# Side-chain choices in a minibinder for a Strongyloididae fatty-acid binding protein

The starting design is a 75-residue minibinder that lays two helices and their connecting loop against its target, a cytosolic fatty-acid binding protein domain-containing protein from Strongyloididae.

Target sequence: MSSPTIPSQFLNKGFVEASATGCDEYMALKGMPWLIRKLVCRTLTKGYFKITTEEVEGVYKIELGVSKSRNSYTFRLNESFEDIGFDSKKHRILFTYENDKIIEKHTHLEGERVGTSDDIFYWYFNNEGSLISECSFEKDGVKKTWLRTFQQE

Starting binder sequence: SLPKLLKAEKVFDKAFKEFMEKANAVDAKHPTGDDGNEPEVKKEIAEVEKYAEVFLAARFVLREAFREQMRLEAQ

One end of the interface is largely hydrophobic: binder Phe19, Met20, Val26, Ile45 and Val48 gather around Leu35, Ile36 and Leu39 on a target helix. The other end is more polar, with binder Arg59, Arg63, Phe66 and Arg67 facing the target strands that carry Asn71, Asp83, Ile84 and Ser88.

However plausible they seem, all structures and binding effects here are computed, not measured. Each variant is ranked against the incumbent, the best design so far, and a mutation is carried forward only if it improves on that design.

## Variant 1: R67N

Binder Arg67, on helix 2, hydrogen-bonds to target Asn71 and forms a salt bridge with Asp83. Shortening it to asparagine is predicted to be neutral. Asn67 makes no lasting contact, but binder Arg63 takes over the bridge to target Asp83 and bonds to the Ile84 backbone, which may compensate.

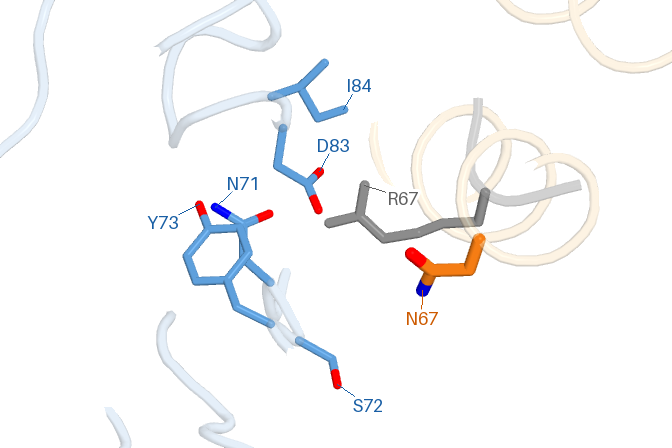
R67N, with the old side chain in gray, the new one in orange, and target residues including Asn71 and Asp83 in blue. The close-ups each come from a single predicted structure, whose polar contacts are dashed; a bond that most other predictions lack is treated as absent in the text.

## Variant 2: R67K

Lysine keeps the positive charge with which binder Arg67 meets target Asn71 and Asp83. Computed binding is essentially unchanged. Lys67 loses both interactions and only grazes target Ser72, while binder Arg59 gains contact with target Phe86. The original bonds appear dispensable.

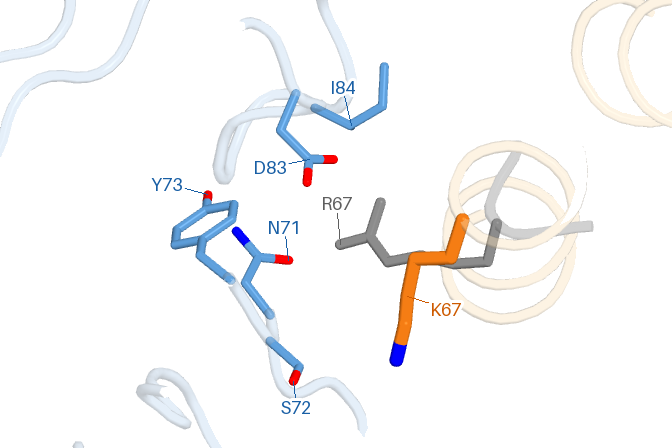
R67K beside target Asn71, Ser72 and Asp83.

## Variant 3: H30I

His30, in the binder's loop, hydrogen-bonds through its backbone to target Trp34. With isoleucine here, computed binding goes down. The variant cannot be placed reliably on the target, so its contacts offer no explanation. One possibility is that a β-branched side chain disturbs the loop's shape.

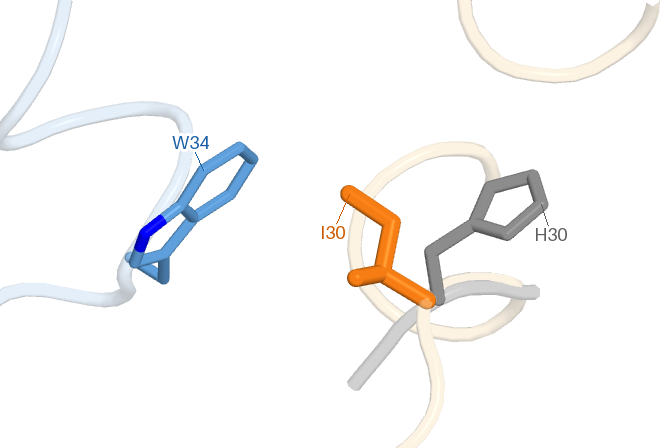
H30I next to target Trp34.

## Variant 4: N24H

Asn24, on binder helix 1, just brushes target Pro33 and Ile36. By the model, a histidine variant is about as likely to bind as the incumbent. Its ring rests against target Ile36, but this added contact seems too modest to matter.

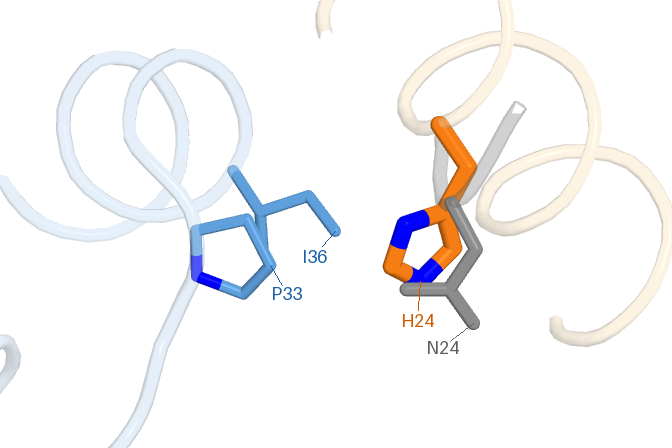
N24H with target Pro33 and Ile36.

## Variant 5: T32I

Binder Thr32 is a loop residue in glancing contact with target Trp34. Replacing it with isoleucine is predicted to be deleterious, and no dependable bound arrangement emerges. Both side chains are β-branched, so the lost hydroxyl or the added hydrophobic bulk may unsettle the loop, though no contacts confirm this.

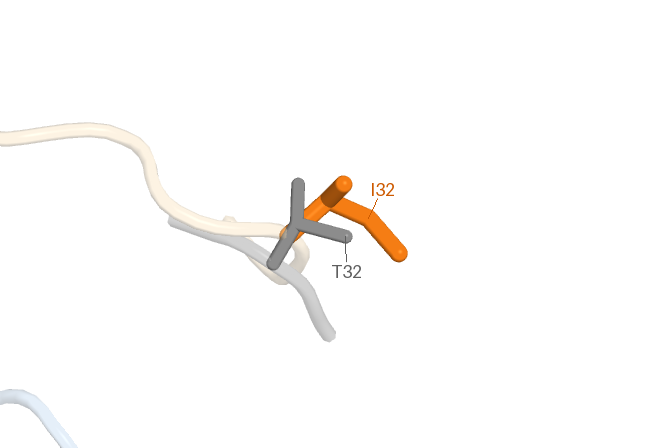
T32I, with no target residue near enough to be drawn.

## Variant 6: D27M

Asp27, on binder helix 1, lies against target Pro33, Trp34 and Leu35, hydrogen-bonding to Trp34 and the Leu35 backbone. Methionine replaces its carboxylate with a longer, nonpolar chain. Computed binding goes up sharply, and this variant becomes the incumbent.

Met27 gives up the hydrogen bonds but keeps the same neighbors and also reaches target Ile36. Burying a charge beside hydrophobic residues costs favorable interactions with water, and the aspartate's bonds probably do not repay that cost. Elsewhere, binder Ala23 loses contact with target Ile36, and binder Glu9 no longer sits near the like charge of target Glu110.

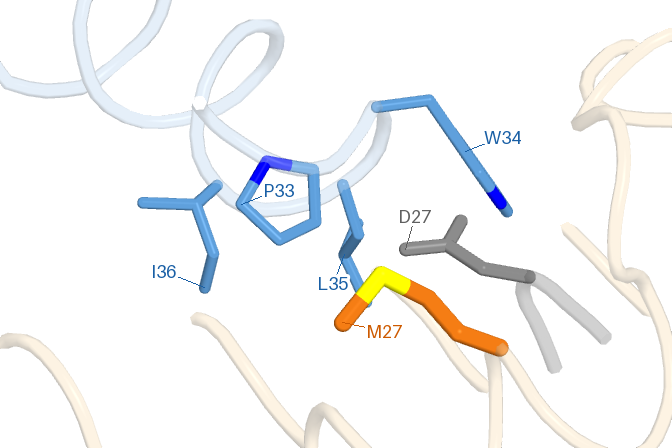
D27M among target Pro33, Trp34, Leu35 and Ile36.

## Variant 7: R63Y

In the new incumbent, Arg63 on binder helix 2 touches target Asn71 and hydrogen-bonds to the Ser72 backbone. Tyrosine leaves computed binding about where it was. Tyr63 reproduces both interactions and adds contact with target Ile84, suggesting that the position does not need a charge.

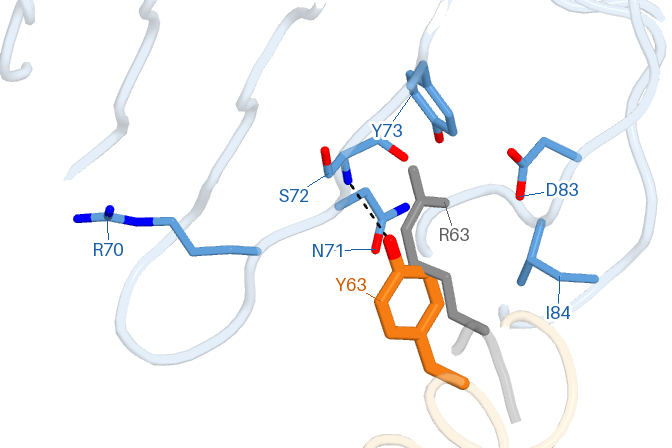
R63Y near target Asn71, Ser72 and Ile84.

## Variant 8: A52F

Ala52, on binder helix 2, has no persistent contact with the target. Enlarging it to phenylalanine is predicted to be beneficial, making D27M/A52F the incumbent.

The ring settles against Leu39, Val40 and Thr43 on the target helix. It likely covers nonpolar surface that a methyl group cannot reach, extending the hydrophobic patch. Contacts also shift at the polar end, where binder Arg59 now meets target Asp87 and binder Arg63 trades target Asn71 for Ser69.

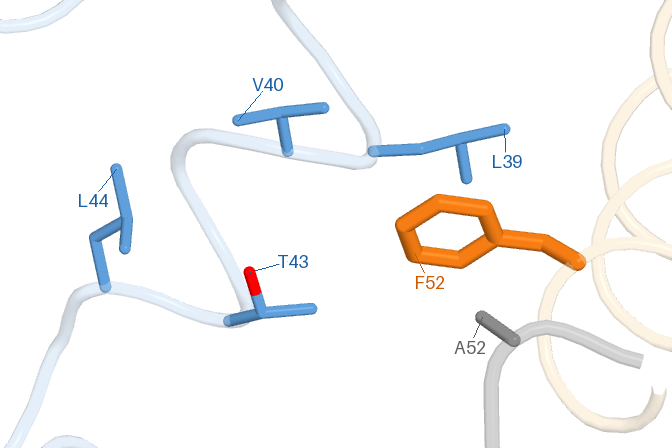
A52F facing target Leu39, Val40, Thr43 and Leu44.

## Variant 9: R67V

Binder Arg67 now touches target Ile84 as well as bonding to Asn71 and Asp83. A small, nonpolar valine is predicted to be neutral. Val67 holds none of these contacts, which suggests that they contribute little, perhaps because water competes well for the polar partners.

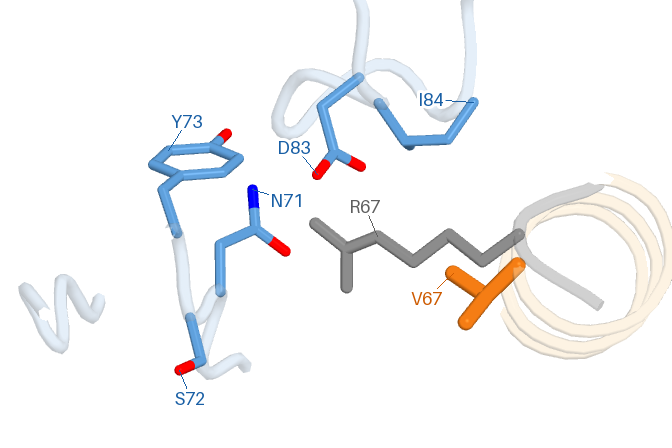
R67V with target Asn71, Asp83 and Ile84.

## Variant 10: L56R

Leu56, on binder helix 2, lightly touches target Thr43. Exchanging it for arginine makes no real difference to computed binding. Arg56 lies more fully against that threonine, but any gain may be offset by the cost of bringing a charge to the interface.

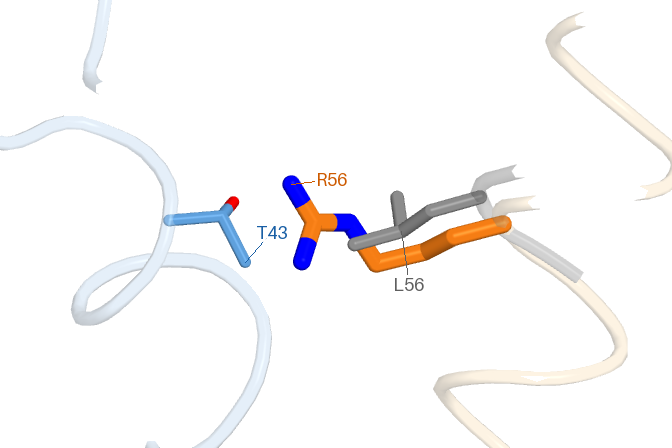
L56R beside target Thr43.

## Variant 11: R63I

Binder Arg63 hydrogen-bonds to target Ser69 and leans on Ile84. With isoleucine in its place, the design is no more or less likely to bind, by the model. Ile63 keeps only the Ile84 contact, and several other binder contacts rearrange. Nonpolar contact may be enough at this position.

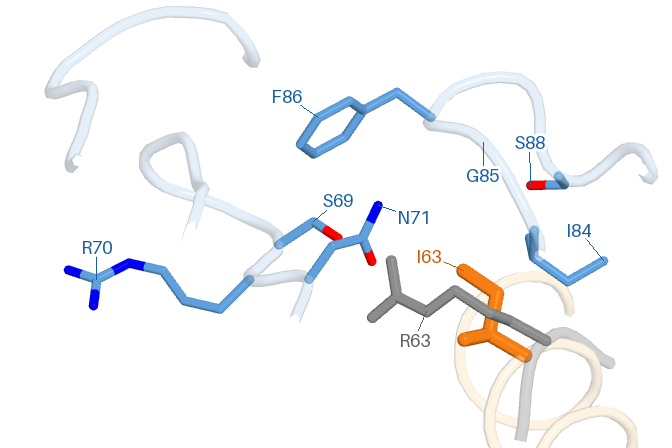
R63I near target Ser69, Asn71, Ile84 and Ser88.

## Variant 12: R67N

Asparagine again replaces binder Arg67, this time in D27M/A52F, where the arginine engages target Asn71, Asp83 and Ile84. Computed binding holds level. Asn67 has no stable partner, and binder Arg63 leaves target Ser69 for Asp83 and the Ile84 backbone. One flexible arginine can apparently stand in for another, although the valine result suggests that this is not required.

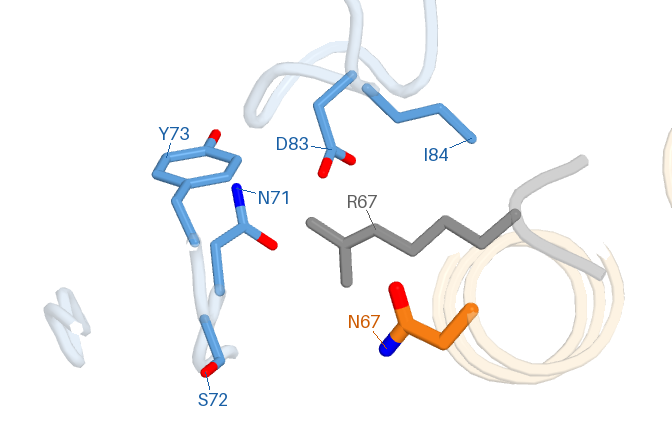
R67N alongside target Asn71, Asp83 and Ile84.

## Variant 13: R67K

Lysine also returns in this background, replacing the binder arginine that contacts target Asn71, Asp83 and Ile84. The mutation is predicted to be neutral. Despite its charge, Lys67 forms no lasting interaction. Taken together, the variants at this position suggest that a salt bridge can appear in a structure yet add little to predicted affinity.

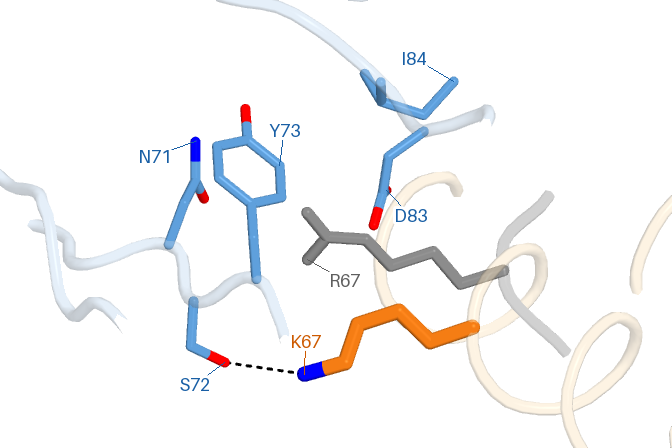
R67K opposite target Asn71, Asp83 and Ile84.

## Variant 14: F66K

Phe66, on binder helix 2, rests against target Ile84 and Lys90. Lysine swaps its ring for a flexible chain with a positive tip. By the model, the variant is far more likely to bind, and D27M/A52F/F66K becomes the incumbent.

Lys66 retains contact with target Ile84, hydrogen-bonds to the Ser88 backbone and forms a salt bridge with Glu110. Binder Arg63 also regains contact with target Asn71. Lysine probably suits this mixed site because its methylenes cover the nonpolar part while its amine serves polar partners that a phenyl ring cannot.

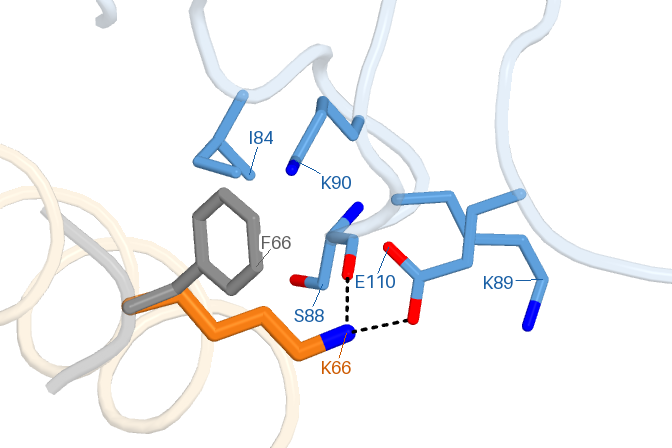
F66K among target Ile84, Ser88, Lys90 and Glu110.

## Variant 15: H30Y

Tyrosine now replaces binder His30, the loop residue whose backbone bonds to target Trp34. Computed binding stays much the same, and the backbone bond survives. The loop may accept an aromatic side chain more readily than a β-branched one, but isoleucine was tested in the starting design, so the comparison is imperfect.

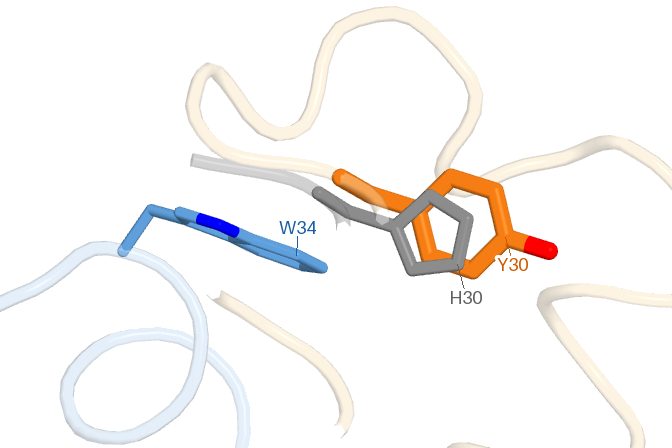
H30Y next to target Trp34.

## Variant 16: I45T

Ile45, on binder helix 2, nestles against target Trp34, Leu35 and Lys38. The smaller, more polar threonine is predicted to be neutral. Thr45 loses Trp34 but still meets Leu35 and Lys38, which seems sufficient, perhaps because binder Met27 also covers the tryptophan.

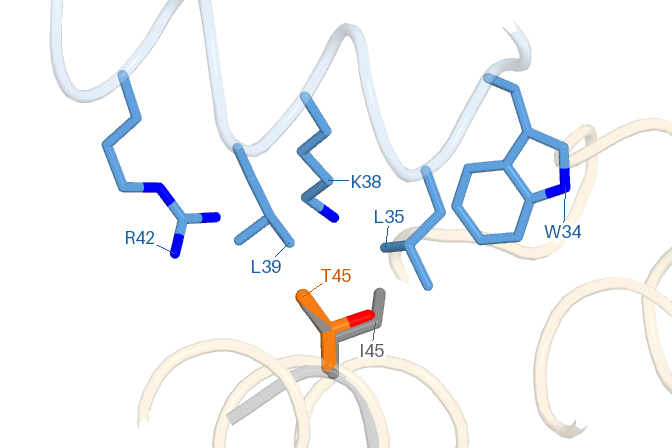
I45T with target Trp34, Leu35 and Lys38.

## Variant 17: R59L

Arg59, on binder helix 2, bonds to the backbone of target Phe86, touches Asp87 and uses its own backbone to bond to Ser88. Substituting leucine hardly moves computed binding. Leu59 keeps the backbone bond and lies against Ser88, while binder Phe60 and Met70 pick up target Ser69 and Asp83, respectively. These gains may balance the lost arginine contacts.

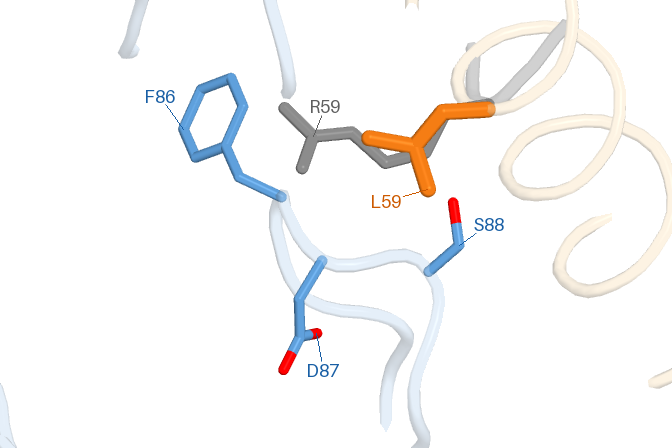
R59L beside target Phe86, Asp87 and Ser88.

## Variant 18: R63K

Binder Arg63 now hydrogen-bonds to target Ser69, Ser88 and the Arg70 backbone, and also touches Asn71 and Ile84. A change to lysine is predicted to be neutral. Lys63 bonds to target Asn71 and the Arg70 backbone while staying against Ile84 and Ser88. As with tyrosine and isoleucine, the site seems to accommodate a different set of contacts at little cost.

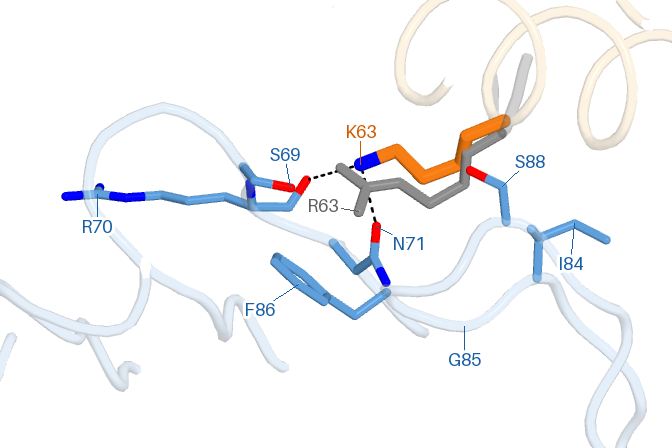
R63K among target Ser69, Arg70, Asn71, Ile84 and Ser88.

## Variant 19: E49D

Glu49, on binder helix 2, touches target Leu39 and forms a salt bridge with Arg42. Shortening it to aspartate leaves the design about as likely to bind, by the model. Asp49 preserves both interactions, which probably explains the tolerance. A bridge between binder Glu53 and target Lys68 disappears without evident penalty.

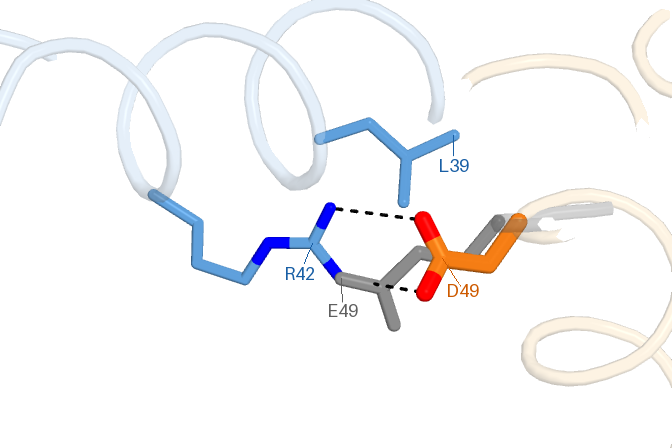
E49D with target Leu39 and Arg42.

## The final design

The best design in the series is D27M/A52F/F66K, whose computed binding is far above that of the start.

Final binder sequence: SLPKLLKAEKVFDKAFKEFMEKANAVMAKHPTGDDGNEPEVKKEIAEVEKYFEVFLAARFVLREAKREQMRLEAQ

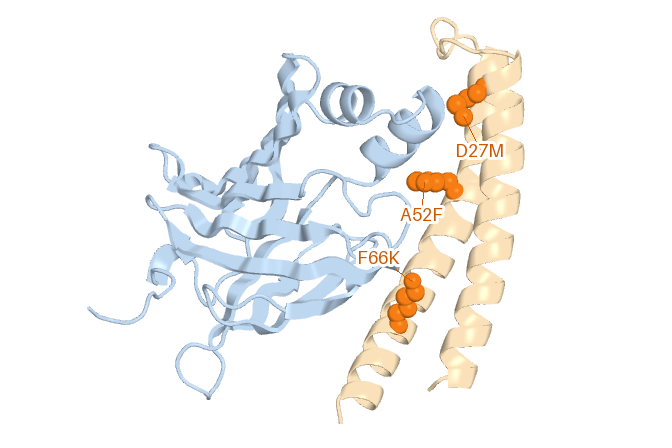
The whole final complex, with the target in pale blue, the binder in pale orange, and binder Met27, Phe52 and Lys66 as orange spheres.

## What this target wants from a binder

The predictions favor broad nonpolar coverage of the target from Pro33 to Thr43. A flexible hydrophobic side chain at binder position 27 and a large aromatic one at 52 serve this surface, alongside binder Phe19, Met20, Val26 and Val48, which were not varied. At its border, binder position 45 accepts isoleucine or threonine, and either acidic residue at 49 pairs with target Arg42.

At the polar end, the predictions favor lysine at binder position 66, where it can span target Ile84, the Ser88 backbone and Glu110. Binder positions 56, 59, 63 and 67 tolerate every replacement tried, though only one at a time, and extensive contacts there do not imply a need for a particular side chain.

The predictions argue against aspartate at binder position 27, a side chain as small as alanine at 52, phenylalanine at 66, and isoleucine at loop position 30 or 32. Overall, they favor matching each side chain to its local surface: nonpolar against the target helix, and positively charged within reach of target Glu110.